Mutating a nanobody against a Deinococcus PqqD family protein

An arginine stands out on a strand of the target, a PqqD family protein from Deinococcus, beside a hydrophobic patch of tyrosine and leucine side chains. All structures and binding outcomes here are computer predictions, and none is measured.

Target sequence: MWTADPDVLITDLQDELVLMHARSAQMYRLNDVARTIWQHLPASQETLLQALLTQYEVSPEQAGADLDRLLNELSRLEMVRRT

Starting nanobody: QVQLQESGGGLVQAGGSLRLSCAASGSTSNISRRGWYRQAPGKLRELVAAITSGGILDYADSVKGRFTISRDNAKNTVYLQMNSLKAEDTAVYYCNATVTVSDISWDYWGQGTQVTVSS

This is the structural model for those sequences.
């Protein structure tokens, strides 16, 4: 189960989400796949994979690899947590 | 992390030319866009020129035909050639790098270099 980190501040700008930790000057912009995944949280990785396969024309293998890379990057940036 | 270092600013007469440089160091492999922004006193920071990793160029209308952005990938450096300078070009010029990983983007900024155009 993946969930948003509770310290993340969010601004929705229609075409992208802007995320920032409460104590950070660094803003992160999520668009396309990253925005889609964020908007499905909280969710299991299987649920997130099915959201990608429904919305994008991509093979399950490519979607799975792309999802893994995205979740790892969001986790490294401390935007999400695995529960 | 990306560190950006500007150089080449200064005082120049109207109609003159100046070349700005911005060297990038650190973790530069995911830089998707390099650019120059400027901010005059009492004004918002505005885009001047940008180049994507794929070579797509973007210029502010006010500088088209006078300014040219270019890059030297071997030196991790971008340049802004500024010709036919006008008083309204006076500003602090900031170099910028955008990093993109998995559709997540964020920016790094240099400290800025002053460009002053005198009549």
């Amino acid at each position: 189960m993946w969930t948003a980190d509770p310290d993340v501040l969010i601004t929705d700008l229609q075409d992208e989400l802007v995320l920032m930790h409460a104590r950070s000057a660094q803003m992160y912009r999520l668009n396309d796949v990253a925005r889609t995944i964020w908007q499905h949280l909280p969710a299991s990785q299987e649920t997130l994979l099915q959201a990608l396969l429904t919305q994008y024309e991509v093979s399950p293998e490519q979607a799975g690899a792309d999802l893994d890379r995205l979740l790892n990057e969001l986790s490294r940036l401390e935007m999400v947590r695995r529960t | 992390q990306v560190q950006l270092q500007e150089s080449g600013g200064g005082l120049v007469q109207a109609g003159g030319s100046l070349r700005l440089s911005c060297a990038a160091s650190g973790s530069t492999s995911n830089i998707s866009r390099r650019g120059w922004y400027r901010q005059a006193p009492g004004k918002l920071r505005e885009l001047v020129a940008a180049i994507t990793s794929g070579g797509i160029l973007d210029y502010a209308d006010s500088v088209k035909g006078r300014f040219t952005i270019s890059r030297d990938n071997a030196k991790n450096t971008v340049y802004l050639q500024m010709n036919s300078l006008k008083a309204e070009d006076t500003a602090v010029y900031y170099c910028n790098a955008t990093v993109t990983v998995s559709d997540i983007s964020w920016d790094y900024w240099g400290q800025g270099t002053q460009v002053t155009v005198s009549s």

Numbering runs sequentially along each chain, without an antibody scheme. The nanobody meets the target through CDR3: its Ser105 pairs backbones with that arginine, Arg29, its Asp107 forms a salt bridge with it, and its Ile104 rests on the patch. Each mutant is built on and compared with the reference, the best design so far, initially the starting nanobody.

Mutant 1. With V101L and S102Y in CDR3, predicted affinity is much lower. In the reference, Val101 lies against target Glu73 and Ser102 against target Leu70, both on a helix. Larger side chains may crowd that helix, but the mutant has no reliable pose, and neither mutation can be singled out.

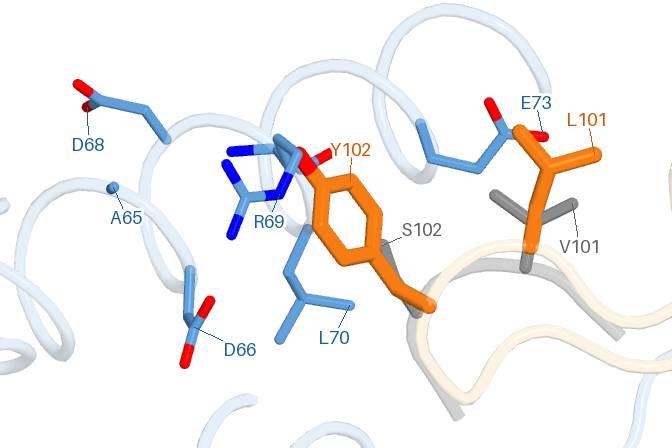
V101L and S102Y are laid onto the reference pose near target Leu70 and Glu73, with old side chains gray, new ones orange and target residues blue. In every panel, a dashed line is a polar contact in that particular model; the text follows the consensus of the predictions, so the two can differ.

Mutant 2. I104L with D107E is expected to hurt badly. Nanobody Ile104 normally nestles among target Tyr28, Leu30, Leu70, Glu73, Leu74 and Leu77, while Asp107 pairs with target Arg29. Hydrophobicity and charge are preserved, so branching or reach may matter, though the model cannot place this mutant with confidence.

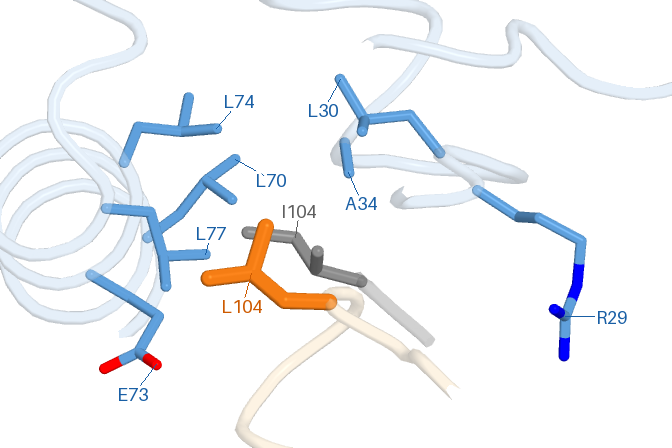
I104L is overlaid on the reference pose among target Leu30, Leu70, Leu74 and Leu77.

Mutant 3. N30G and V101L make the nanobody far less likely to bind, by the model. Its Asn30, in CDR1, has no steady target contact, whereas Val101 touches target Glu73. No dependable pose emerges. Leu101 recurs from mutant 1 and is a suspect, but glycine could also loosen CDR1.

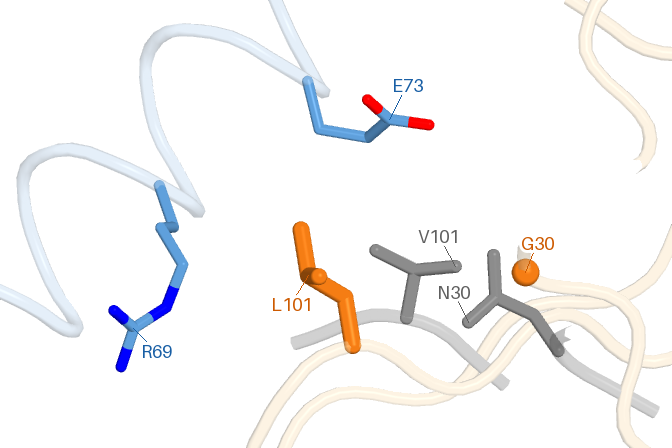
V101L and N30G are shown with target Arg69 and Glu73.

Mutant 4. S102T plus S105Y gives a large predicted loss. Thr102 still touches target Leu70, and Tyr105 keeps the backbone pairing and packing with target Arg29 while reaching Asn31. Nearby, nanobody Asp103 moves away from the like charge of target Asp32 but trades its hydrogen bond to the Val33 backbone for packing. That lost bond may contribute, although the contacts do not clearly explain so large a drop.

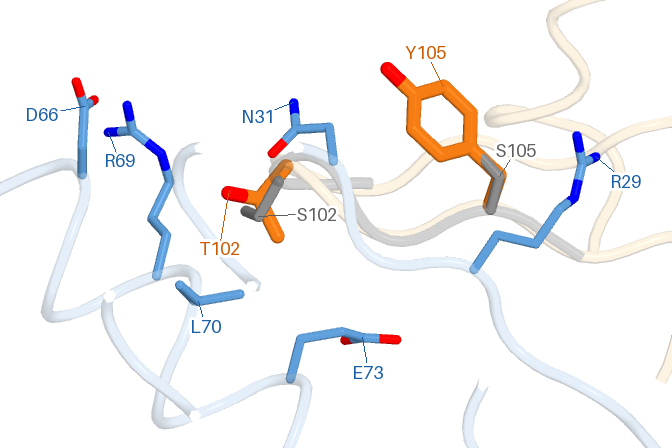
S102T and S105Y appear beside target Arg29, Asn31 and Leu70.

Mutant 5. W106F is predicted to impair binding severely. In the reference, CDR3 Trp106 lies against Gln26 and Tyr28 of the target strand; with phenylalanine, the pose is uncertain. An aromatic ring alone seems insufficient, and the broader indole surface may be what this spot needs.

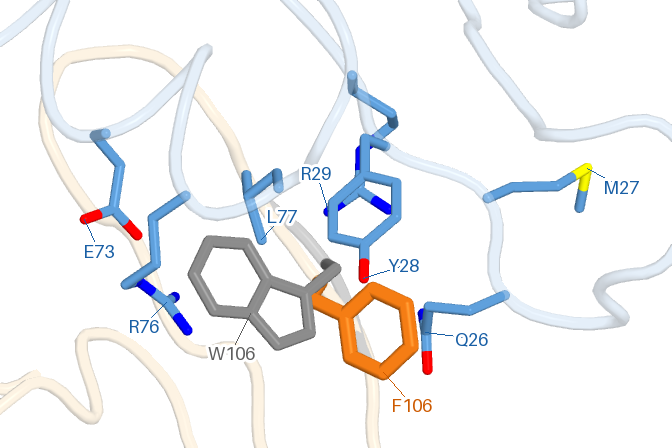
W106F is superimposed on the reference pose near target Gln26, Tyr28 and Leu77.

Mutant 6. D107Q lowers predicted affinity sharply. Gln107 retains the backbone hydrogen bond to target Gln26, but the salt bridge to Arg29 disappears, as does the packing of nanobody Ser105 against that arginine. This single mutation suggests that the negative charge matters, perhaps partly by holding the arginine in place.

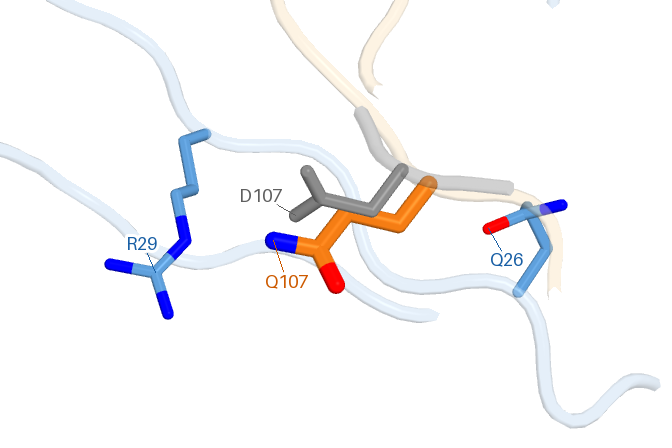
D107Q is shown with target Gln26 and Arg29.

Mutant 7. For T98S with D107G, the predicted loss is large. CDR3 Thr98 only grazes target Arg29 in the reference, while Asp107 supplies the salt bridge. Glycine removes that charge and adds flexibility, a plausible cause given mutant 6, but there is no trustworthy pose to inspect.

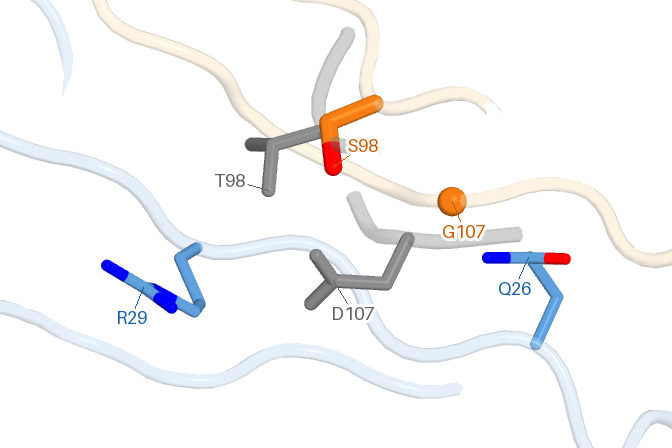
T98S and D107G appear near target Gln26 and Arg29.

Mutant 8. I104A and W106L together are expected to hurt greatly. Both shrink side chains that cover target Tyr28, and alanine is probably too short to reach the helical leucines as Ile104 does. Lost hydrophobic burial is a reasonable inference, although the model settles on no pose.

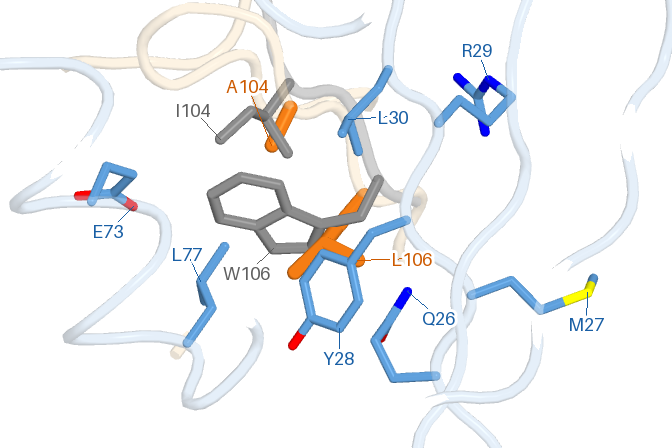
I104A and W106L are laid onto the reference pose by target Tyr28, Leu30 and Leu77.

Mutant 9. T98E leaves predicted affinity about the same. Glu98 turns a glancing contact with target Arg29 into a salt bridge. That arginine already has nanobody Asp107 as a partner, so another acid may add little beyond the cost of shedding water. The mutation is not kept.

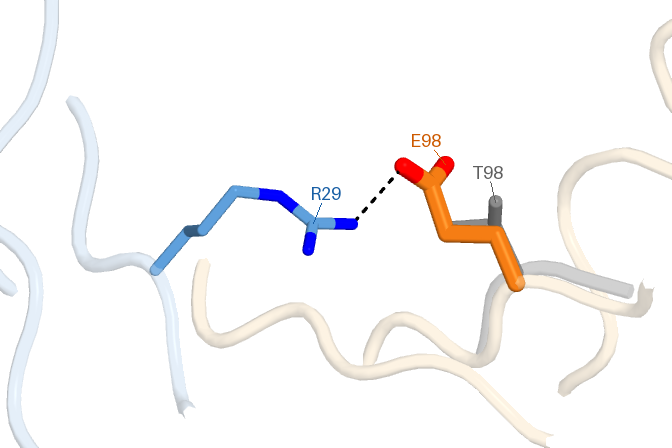
T98E is shown beside target Arg29.

Mutant 10. Combining T98E with D103V makes binding far less likely, by the model. In the reference, Asp103 pairs backbones with target Asn31 and hydrogen-bonds to the Val33 backbone. The mutant takes a different pose: Val103 makes backbone hydrogen bonds to target Asn31 and Asp66 and touches Val33 and Val58, while Glu98 has no steady partner. Since T98E alone is neutral, valine is the likelier cause.

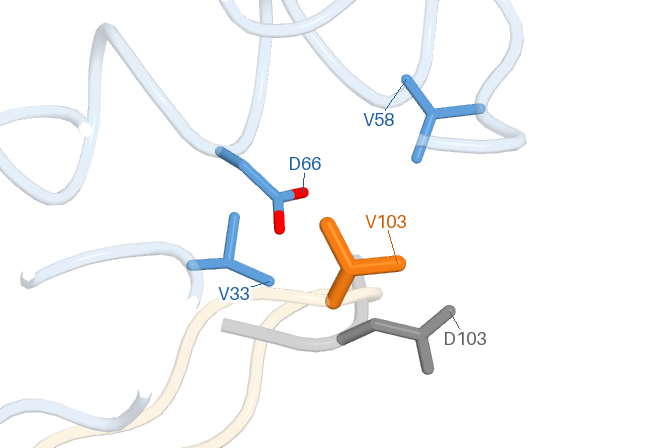
D103V is shown near target Val33, Val58 and Asp66, with the reference laid onto the new pose.

Mutant 11. Predicted affinity falls steeply with S102N and D107N. The first enlarges the residue against target Leu70, and the second neutralizes the partner of target Arg29. The result fits the earlier losses of that charge, but the pose is unresolved and the two effects cannot be separated.

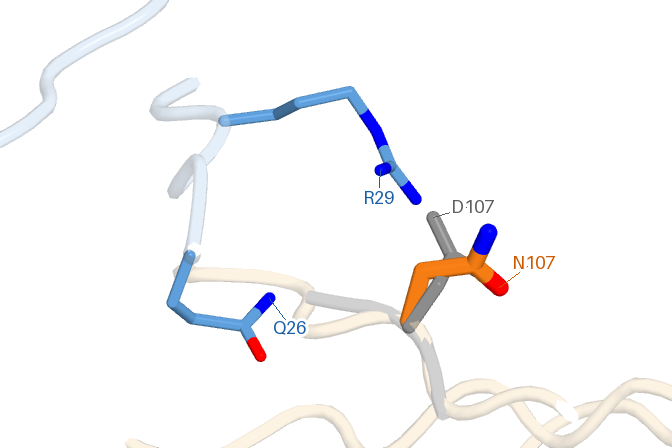
D107N is overlaid on the reference pose with target Gln26 and Arg29.

Mutant 12. I104P with S105K is predicted to impair binding heavily. Proline replaces the side chain on the hydrophobic patch and constrains the backbone, while lysine brings positive charge beside target Arg29. Either could disrupt the strand pairing, though no firm pose confirms it. The starting nanobody remains the reference.

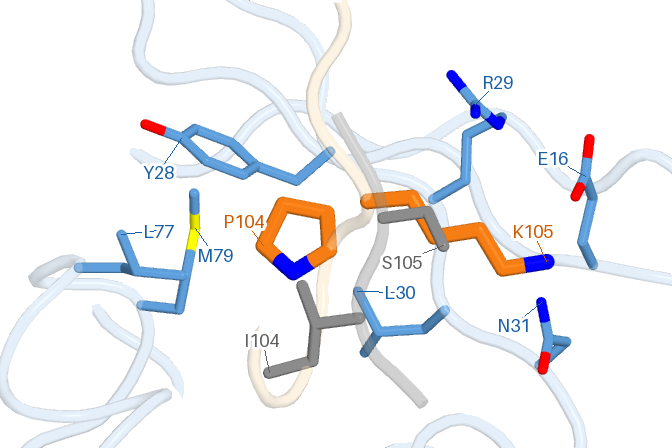
I104P and S105K are placed on the reference pose near target Tyr28, Arg29 and Leu30.

Mutant 13. S102P and D103H bring a predicted gain. Pro102 gives up the contact with target Leu70. His103 keeps the backbone pairing with target Asn31, loses the Val33 hydrogen bond, gains bonds to Asn31 and Asp66, and lies against all three; the like-charge approach to Asp32 is gone. Nanobody Ser105 exchanges packing for a hydrogen bond with target Arg29, Trp106 reaches target Leu77, and Ile104 leaves target Leu30. Histidine plausibly suits this acidic corner, and proline may stiffen the loop, but the credit belongs to the pair. Both enter the new reference.

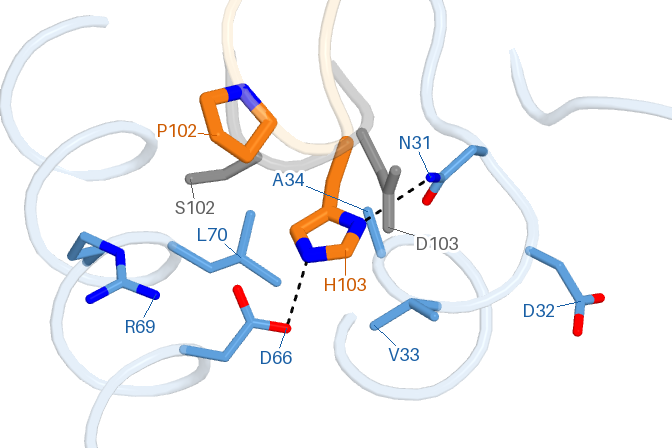
S102P and D103H appear with target Asn31, Asp32, Val33, Asp66 and Leu70.

Mutant 14. I104V is expected to hurt. Val104 keeps target Tyr28 and regains Leu30 but loses Leu70, Glu73, Leu74 and Leu77. One carbon shorter, it apparently cannot span from strand to helix, so isoleucine stays.

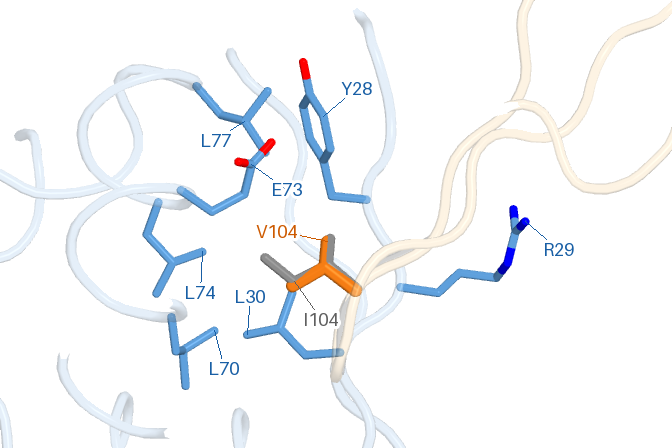
I104V is shown among target Tyr28, Leu30, Leu70, Leu74 and Leu77.

Mutant 15. With H103E and D107N, the nanobody is much less likely to bind, by the model. Glutamate puts an acid where histidine bonds to target Asp66, and asparagine removes the charge facing target Arg29. Both look electrostatically unfavorable, but without a credible pose this remains inference. Neither is kept.

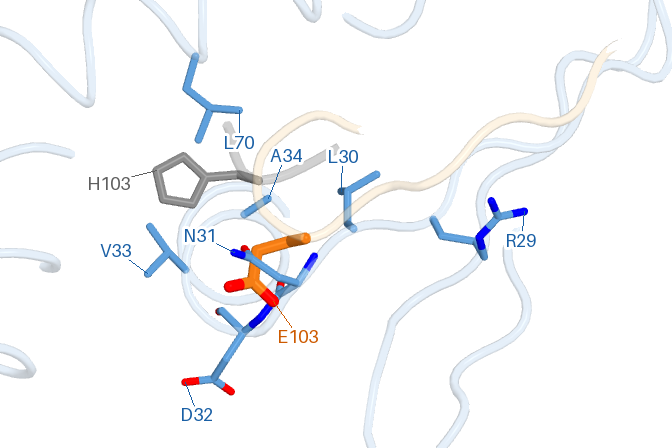
H103E is laid onto the reference pose near target Asn31, Asp32 and Val33.

Mutant 16. Y108R is predicted to improve binding. CDR3 Tyr108 only brushes target Gln26, whereas Arg108 hydrogen-bonds to it, and nanobody framework Gln1 gains a hydrogen bond to target Tyr28. The long, flexible donor may secure this end of the strand. The mutation is carried forward.

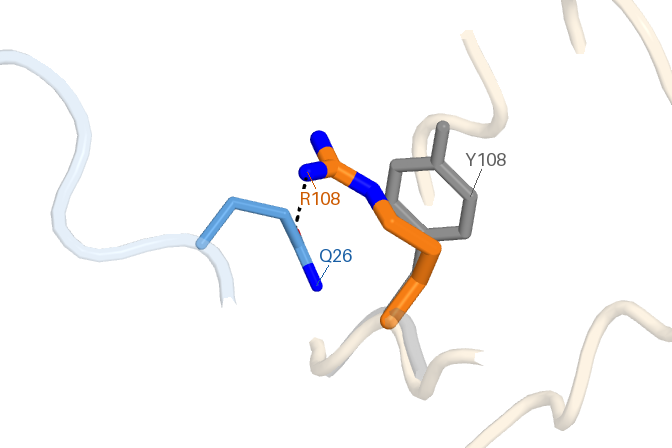
Y108R is shown with target Gln26.

The best design overall is mutant 16, which carries S102P, D103H and Y108R and has higher predicted affinity than the start.

Final nanobody: QVQLQESGGGLVQAGGSLRLSCAASGSTSNISRRGWYRQAPGKLRELVAAITSGGILDYADSVKGRFTISRDNAKNTVYLQMNSLKAEDTAVYYCNATVTVPHISWDRWGQGTQVTVSS

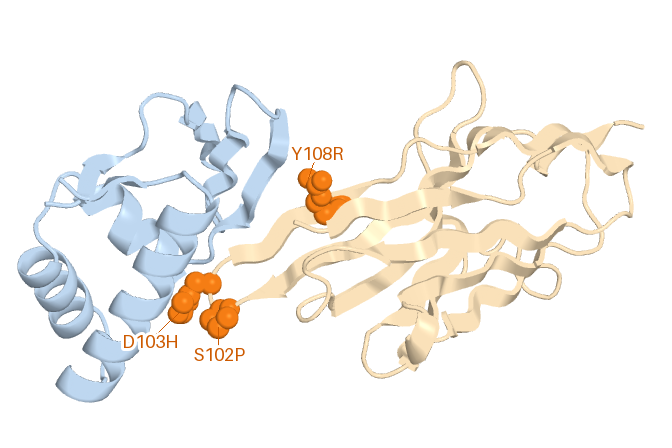
The final complex shows the target in pale blue and the nanobody in pale orange, with the S102P, D103H and Y108R side chains as orange spheres.

The predictions favor a CDR3 that pairs its backbone with target Arg29 and Asn31 while covering the neighboring hydrophobic patch. On the nanobody, that means isoleucine at 104 to span strand and helix, tryptophan at 106 over target Tyr28 and Leu77, and aspartate at 107 facing target Arg29. Pro102 with His103 suits the end near target Asp66, and Arg108 offers a hydrogen bond to target Gln26.

They argue against shrinking nanobody positions 104 or 106 and against neutralizing 107. More tentatively, since these changes come only in pairs, they disfavor extra bulk at Val101 or Ser105 and valine or glutamate at 103. A further acid directed at target Arg29 brings no predicted benefit.